# Shaping a nanobody against an S4 domain protein

The target is an RNA-binding S4 domain-containing protein from Bacteroidota, possibly just one domain of it.

Target sequence: MLEGDKVRIDKWLWAVRIFKTRSLAAEACNKGHVKIGDIPVKASREVRLGEVIKVRLAPIERQYRVKELTDKRMSAPLAVNFVEDITPQEQFDLLNAARAYGFEYREKGSGRPTKRDRRMIDRMKNYEED

Starting nanobody: QVQLQESGGGLVQAGGSLRLSCAASGNIPSTGVMGWYRQAPGKEREFVASITRSGNTNYADSVKGRFTISRDNAKNTVYLQMNSLKPEDTAVYYCAVIELIGSGGDDDYRYWGQGTQVTVSS

The two are predicted to dock like this:
């Protein structure tokens, strides 16, 4: 991507494989799930080098740094040259907890979650809202 | 298409330094990532370093802190400064350019140079 070229955030998010389709990326923007500087952005917002993008990918919020601009979708191994995943480790801890609760929930008839488990479930619901 | 000309390989004592260069010519992709790979005898080709047009770098763990990749966009040339060389760095080093075509699959093109031999003696 040459200096001066412009790329919309919905296209960029799709190009670097954060979303499977451009429509899903645009929908995420329209729902307020994509933020720069903690401010939700429209799908048409132009991406700039070095920006940090927060993306709600339930049950967690991922954070990405823009390393390079592109309007062309690439294979997964190449994405590391264009995007850096800077998601805090605590988000991955929440993801692991959510998967554990999803497994228990799927088995229906298990006992009621503990107080600690409930707190984790409440966090996951906040990330999955919308 | 893209032609790649490598230079700077050779024989060097352990602990020494070499600087590889790779000049790219032809229709160089605007989104192209340039980089270096290496292949030791009997081993698969492995990633060494890459650099984007805007200067963002990536390194294999085995070379971090010893190798530095840089590029001169005006000359379409990529460099690999190799310091503190070890016998395990002995390999043919290949310059590469990756072109994104936008299909999102395994169809991203890669262009390769013919390679330059680096031999590190103890």
């Amino acid at each position: 991507m040459l200096e001066g070229d412009k790329v919309r955030i919905d296209k960029w998010l799709w190009a670097v494989r954060i979303f499977k389709t451009r429509s899903l990326a645009a929908e995420a923007c329209n729902k307020g799930h994509v933020k720069i500087g903690d401010i939700p952005v429209k799908a048409s917002r132009e991406v700039r080098l070095g920006e940090v993008i927060k993306v709600r990918l339930a049950p967690i919020e991922r954070q990405y740094r823009v390393k390079e601009l592109t309007d062309k979708r690439m294979s997964a191994p190449l994405a590391v040259n264009f995007v850096e995943d800077i998601t805090p480790q605590e988000q991955f801890d929440l993801l692991n907890a959510a998967r554990a609760y999803g497994f228990e929930y799927r088995e229906k008839g298990s006992g009621r979650p503990t107080k600690r488990d409930r707190r984790m479930i409440d966090r996951m619901k906040n990330y999955e809202e919308d | 298409q893209v032609q790649l000309q490598e230079s700077g390989g050779g024989l060097v004592q352990a602990g020494g330094s070499l600087r590889l260069s790779c000049a790219a010519s032809g229709n160089i992709p605007s989104t192209g990532v340039m980089g270096w790979y290496r292949q030791a005898p009997g081993k698969e080709r492995e990633f060494v370093a890459s650099i984007t047009r805007s200067g963002n770098t990536n390194y294999a763990d085995s070379v971090k802190g010893r190798f530095t990749i840089s590029r001169d966009n005006a000359k379409n040339t990529v460099y690999l400064q190799m310091n503190s060389l070890k016998p395990e760095d002995t390999a043919v080093y290949y310059c590469a350019v990756i072109e994104l075509i936008g299909s999102g699959g395994d169809d991203d093109y890669r262009y390769w140079g013919q390679g330059t031999q680096v031999t590190v003696s103890s």

The site combines helical target residues, including Leu78, Asn81 and Phe82, with loops: the N-terminus, Arg17 and the stretch from Lys67 to Ser75. The nanobody meets it with all three binding loops, CDR1 to CDR3. Numbering runs sequentially along each chain, not by an antibody scheme.

Every structure and outcome here reflects how a prediction model sees the interface, not a laboratory measurement. Each variant is made from, and compared with, the best design so far, called the reference.

## 1. Positions 30 and 100

Q: What happens with asparagine in place of Ser30 in CDR1 and lysine in place of Leu100 in CDR3?

A: The modelled interface deteriorates, so the starting design remains the reference. Ser30 forms a backbone hydrogen bond with target Met1, while Leu100 rests against target Lys72, Met74 and Phe82. A charge may suit that greasy patch poorly, but the variant cannot be placed reliably and neither change is tested alone.

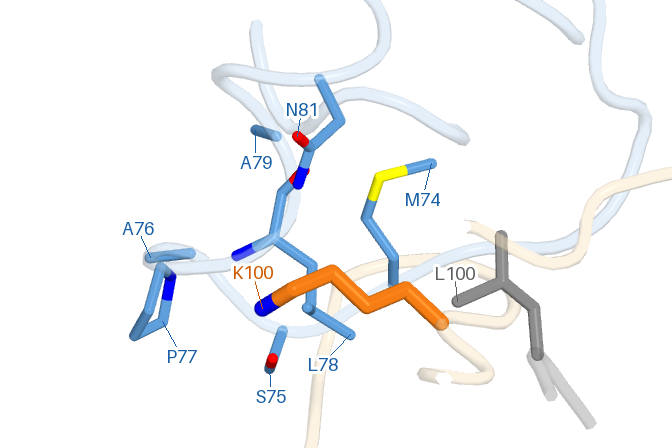
Lysine in place of Leu100, overlaid on the earlier pose near target Met74 and Leu78, with the old side chain gray, the new orange and the target's residues blue. Each close-up shows one of several predicted models, with close polar atoms joined by dashes; only those that persist from model to model count as bonds in the text.

## 2. Position 98

Q: Does valine in place of Ile98 in CDR3 matter?

A: Predicted affinity is about the same, and the reference stays. Both branched side chains lean on target Leu78, so isoleucine's extra carbon seems dispensable.

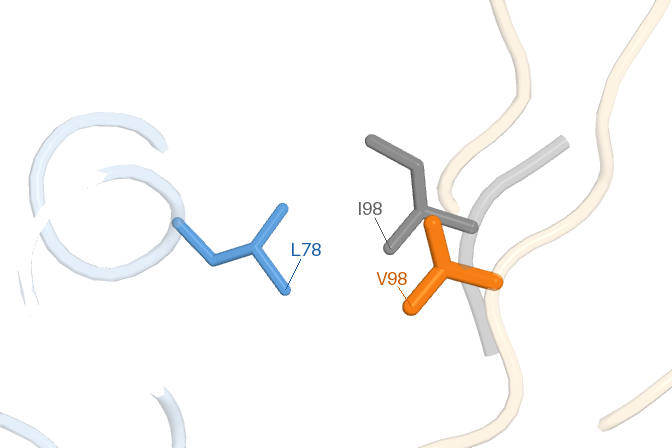
Valine in place of Ile98, beside target Leu78.

## 3. Positions 98 and 108

Q: How about leucine in place of Ile98 and glutamate in place of Asp108, both in CDR3?

A: The pair is expected to reduce affinity and is dropped. Both original residues touch target Leu78, and Asp108 hydrogen-bonds to target Ser75. The changes preserve chemistry, which suggests that shape matters, but there is no trustworthy pose to show how.

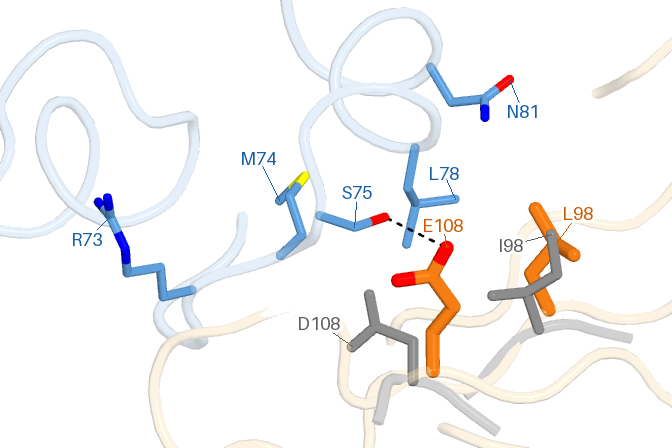
Leucine in place of Ile98 and glutamate in place of Asp108, near target Ser75 and Leu78.

## 4. Positions 100 and 101

Q: What does CDR3 make of proline in place of Leu100 and serine in place of Ile101?

A: The variant is predicted to bind more tightly and becomes the reference. Pro100 keeps target Lys72 and Met74 as neighbours and trades Phe82 for Leu78, while position 101 remains peripheral.

Binder Gly102 gains a backbone-to-backbone hydrogen bond with target Arg73. Binder Asn58 and Val33 now reach target Asn81 and Leu78 respectively, though binder Ser30 leaves target Leu2. Proline may stiffen the loop in a useful shape, but serine could share the credit.

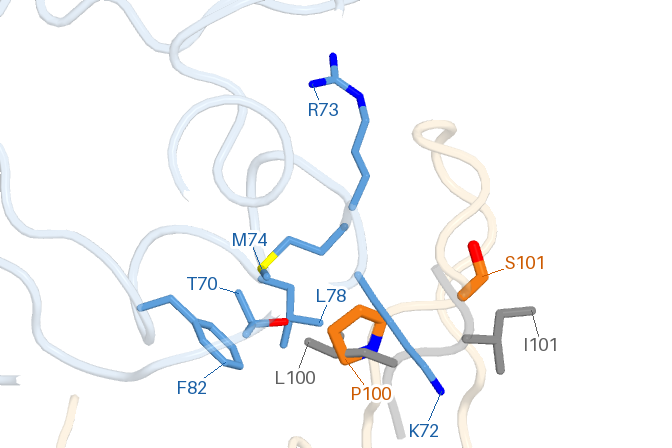
Proline in place of Leu100 and serine in place of Ile101, near target Lys72, Arg73, Met74 and Leu78.

## 5. Positions 100 and 101

Q: And valine in place of Pro100, with arginine in place of Ser101?

A: Predicted binding is weaker, so proline and serine stay. Valine meets the same target residues as proline, and arginine only grazes target Lys72. The contacts do not explain the loss.

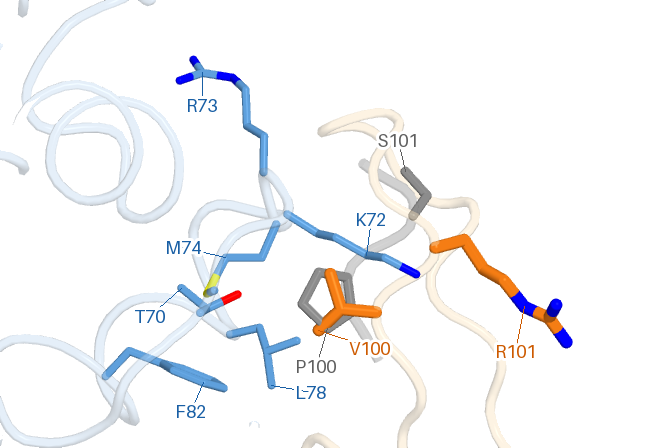
Valine in place of Pro100 and arginine in place of Ser101, near target Lys72, Met74 and Leu78.

## 6. Position 31

Q: What comes of leucine in place of Thr31 in CDR1?

A: The modelled interface improves, and leucine is carried forward. Threonine sits against target Thr70, whereas leucine lies against target Lys72. The larger nonpolar side chain plausibly suits the hydrocarbon stem of that lysine.

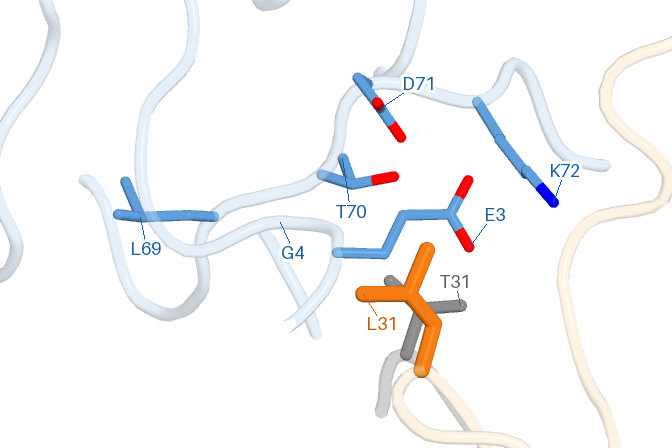
Leucine in place of Thr31, near target Thr70 and Lys72.

## 7. Position 108

Q: What does glutamate in place of Asp108 do alone?

A: It is expected to reduce affinity, and the reference stands. Aspartate hydrogen-bonds to both the backbone and side chain of target Ser75 while nestling against Ser75 and Leu78. Glutamate keeps only the side-chain bond, so it is probably too long for this snug spot.

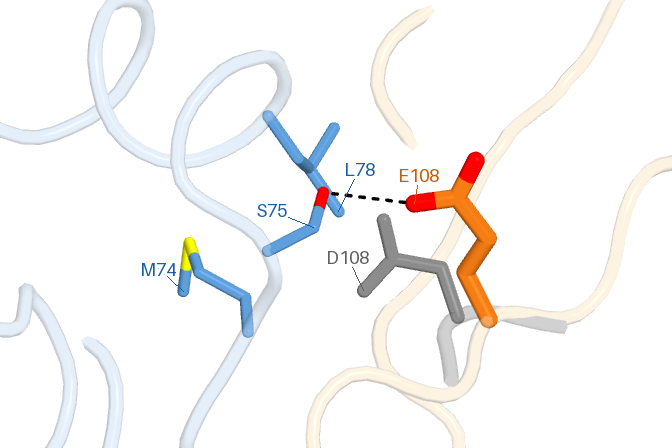
Glutamate in place of Asp108, near target Met74, Ser75 and Leu78.

## 8. Positions 33 and 102

Q: How do isoleucine in place of Val33 in CDR1 and asparagine in place of Gly102 in CDR3 fare?

A: The modelled interface deteriorates, and neither is kept. Asn102 adds contacts with target Lys72 and Arg73, and binder Glu99 gains a salt bridge to Lys72. However, binder positions 33, 50 and 52 lose contacts with target Asn81, and binder Asn56 stops resting on target Lys67. Those losses may outweigh the gains, though either change could be responsible.

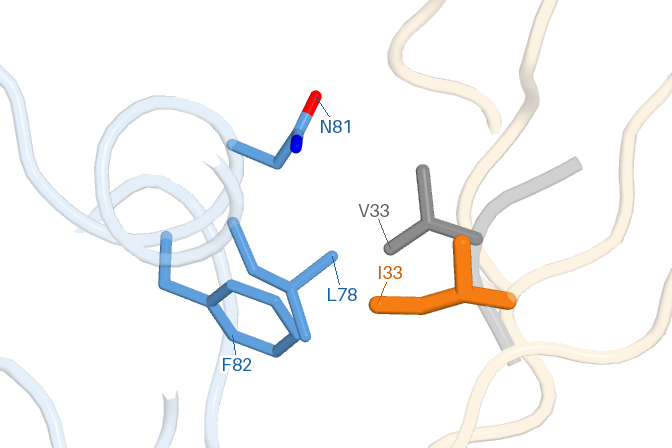
Isoleucine in place of Val33, near target Leu78, Asn81 and Phe82.

## 9. Positions 52 and 56

Q: What if CDR2 carries arginine in place of both Thr52 and Asn56?

A: The variant is predicted to bind far more weakly and is set aside. Thr52 hydrogen-bonds to target Glu68, and Asn56 to the backbone of target Lys67. Long arginines probably cannot reproduce these close contacts, although no dependable pose emerges to confirm it.

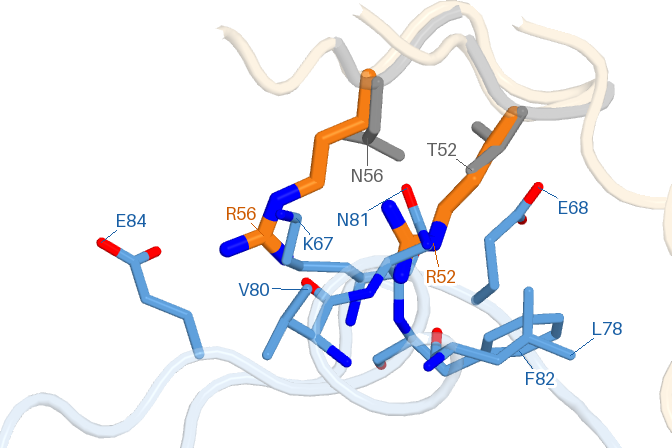
Arginines in place of Thr52 and Asn56, overlaid on the earlier pose near target Lys67, Glu68 and Asn81.

## 10. Position 105

Q: What follows from valine in place of Gly105 in CDR3?

A: The modelled interface holds roughly steady, so glycine stays. It only brushes target Arg17 and Met74, and valine finds no lasting partner, so little seems lost or gained.

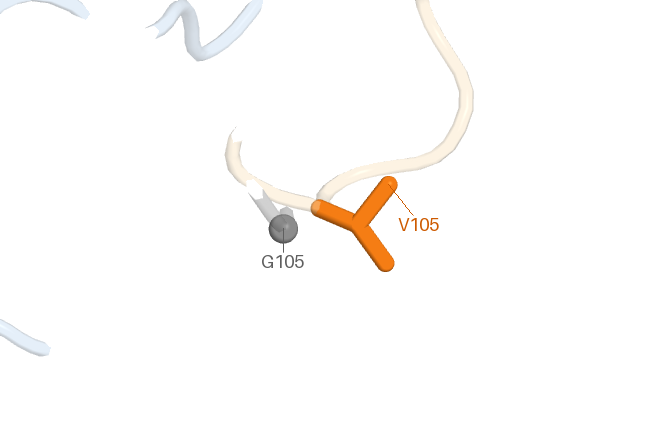
Valine in place of Gly105, with no target residue close enough to draw.

## 11. Positions 54 and 105

Q: What about arginine in place of Ser54 in CDR2 and aspartate in place of Gly105?

A: Together they are expected to enhance affinity, making this the new reference. Arg54 gives up serine's hydrogen bonds to target Glu68 and instead lies along target Leu49 and Glu68. Asp105 forms a salt bridge with target Arg17. That charge pairing is an appealing explanation, but this variant cannot separate the changes.

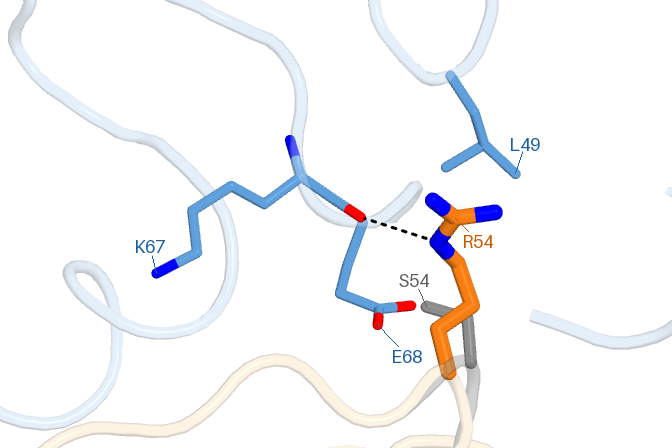
Arginine in place of Ser54, near target Leu49, Lys67 and Glu68.

## 12. Positions 98 and 104

Q: How does CDR3 respond to valine in place of Ile98 and serine in place of Gly104?

A: Expected affinity hardly moves, and the reference is unchanged. Valine again preserves the contact with target Leu78. Serine, like glycine, merely skims the target, here at Trp14 and Arg73.

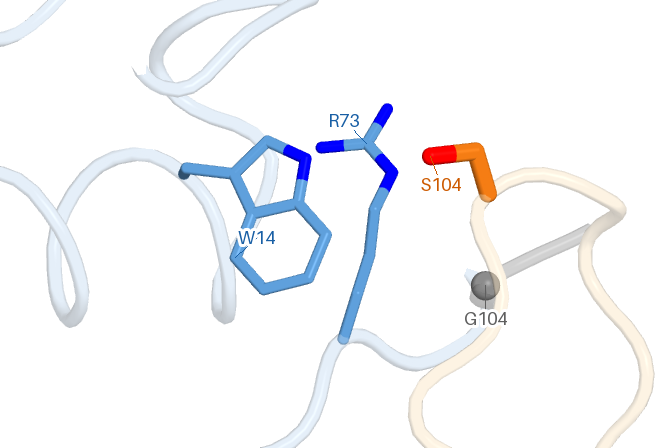
Serine in place of Gly104 near target Trp14 and Arg73, with the old binder overlaid on the new pose.

## 13. Position 105

Q: What is the effect of valine in place of Asp105?

A: The nanobody is predicted to bind more weakly, so aspartate stays. The salt bridge to target Arg17 disappears, valine scarcely reaches target Arg73, and binder Leu31 loses a contact with target Thr70. Since valine and glycine fare alike in variant 10, the missing charge is a likelier cause than valine's bulk.

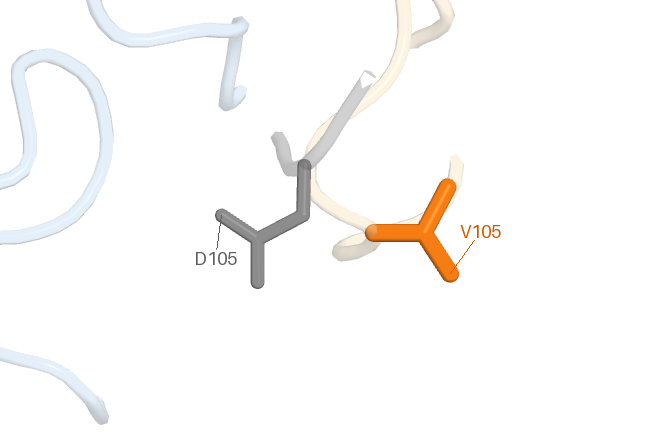
Valine in place of Asp105, with the old binder overlaid on the new pose and no target residue near enough to draw.

## 14. Positions 102 and 104

Q: Where do arginine in place of Gly102 and lysine in place of Gly104 lead?

A: The modelled interface deteriorates, and both glycines remain. Position 102 loses its backbone bond to target Arg73, Lys104 makes only glancing contact, and binder Thr52 slips off target Asn81. Positive charges may be unwelcome near target Arg17, Lys72 and Arg73, or the loop may need glycine's flexibility.

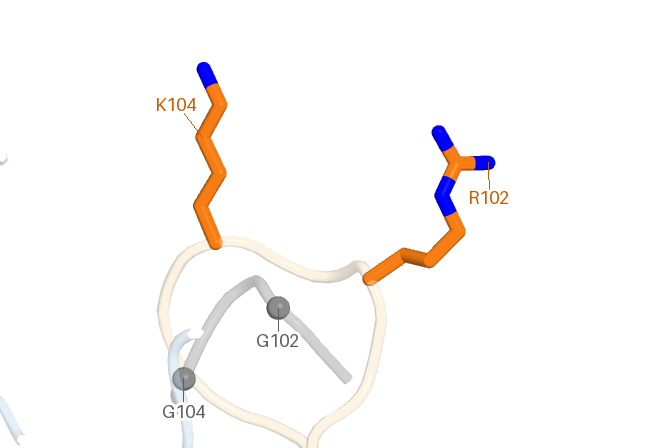
Arginine in place of Gly102 and lysine in place of Gly104, with the old binder overlaid on the new pose and no target residue within drawing range.

## 15. Positions 30 and 99

Q: What happens with alanine in place of Ser30 in CDR1 and proline in place of Glu99 in CDR3?

A: These changes are expected to reduce affinity sharply and are not kept. In the reference, Ser30 touches target Leu2, and Glu99 hardly meets target Leu78. Proline might distort CDR3, but with paired changes and no reliable pose, the cause is uncertain.

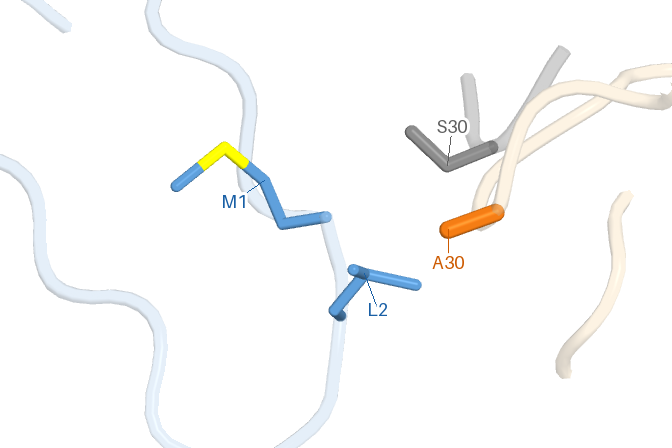
Alanine in place of Ser30, overlaid on the earlier pose near target Met1 and Leu2.

## What this target wants

The best design is variant 11, whose changed residues are Leu31, Arg54, Pro100, Ser101 and Asp105. It is predicted to bind far more tightly than the starting nanobody, with moderate confidence in its modelled interface.

Final sequence: QVQLQESGGGLVQAGGSLRLSCAASGNIPSLGVMGWYRQAPGKEREFVASITRRGNTNYADSVKGRFTISRDNAKNTVYLQMNSLKPEDTAVYYCAVIEPSGSGDDDDYRYWGQGTQVTVSS

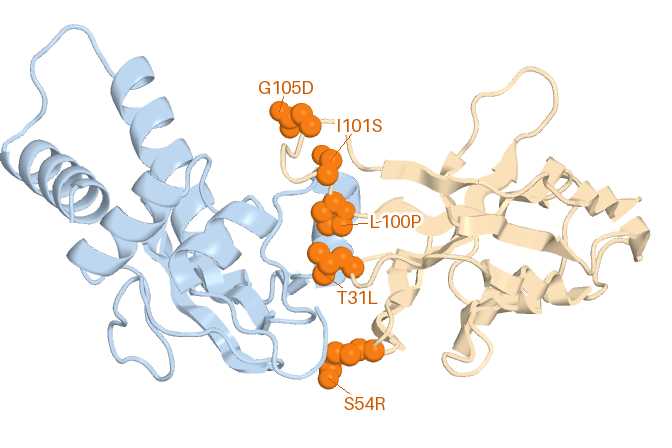
The final complex, with the target pale blue, the binder pale orange and side chains that differ from the start as orange spheres.

The predictions favor nonpolar side chains over target Met74, Leu78, Phe82 and the stem of Lys72. On the binder, that means leucine at 31, valine at 33, isoleucine or valine at 98, and proline at 100, tested only alongside Ser101.

Around that patch, they favor short polar residues: binder Ser50, Thr52, Asn56 and Asn58 facing target Lys67, Glu68 and Asn81, with the longer Arg54 accommodated beside target Leu49. In CDR3, Asp105 pairs with target Arg17, Asp108 fits target Ser75, and Gly102 bonds to the backbone of target Arg73.

The models argue against lengthening Asp108 or removing the charge at 105. Less certainly, because the changes come in pairs, they disfavor arginines at 52 and 56, positive charges in the middle of CDR3, extra bulk at 33 and proline at 99.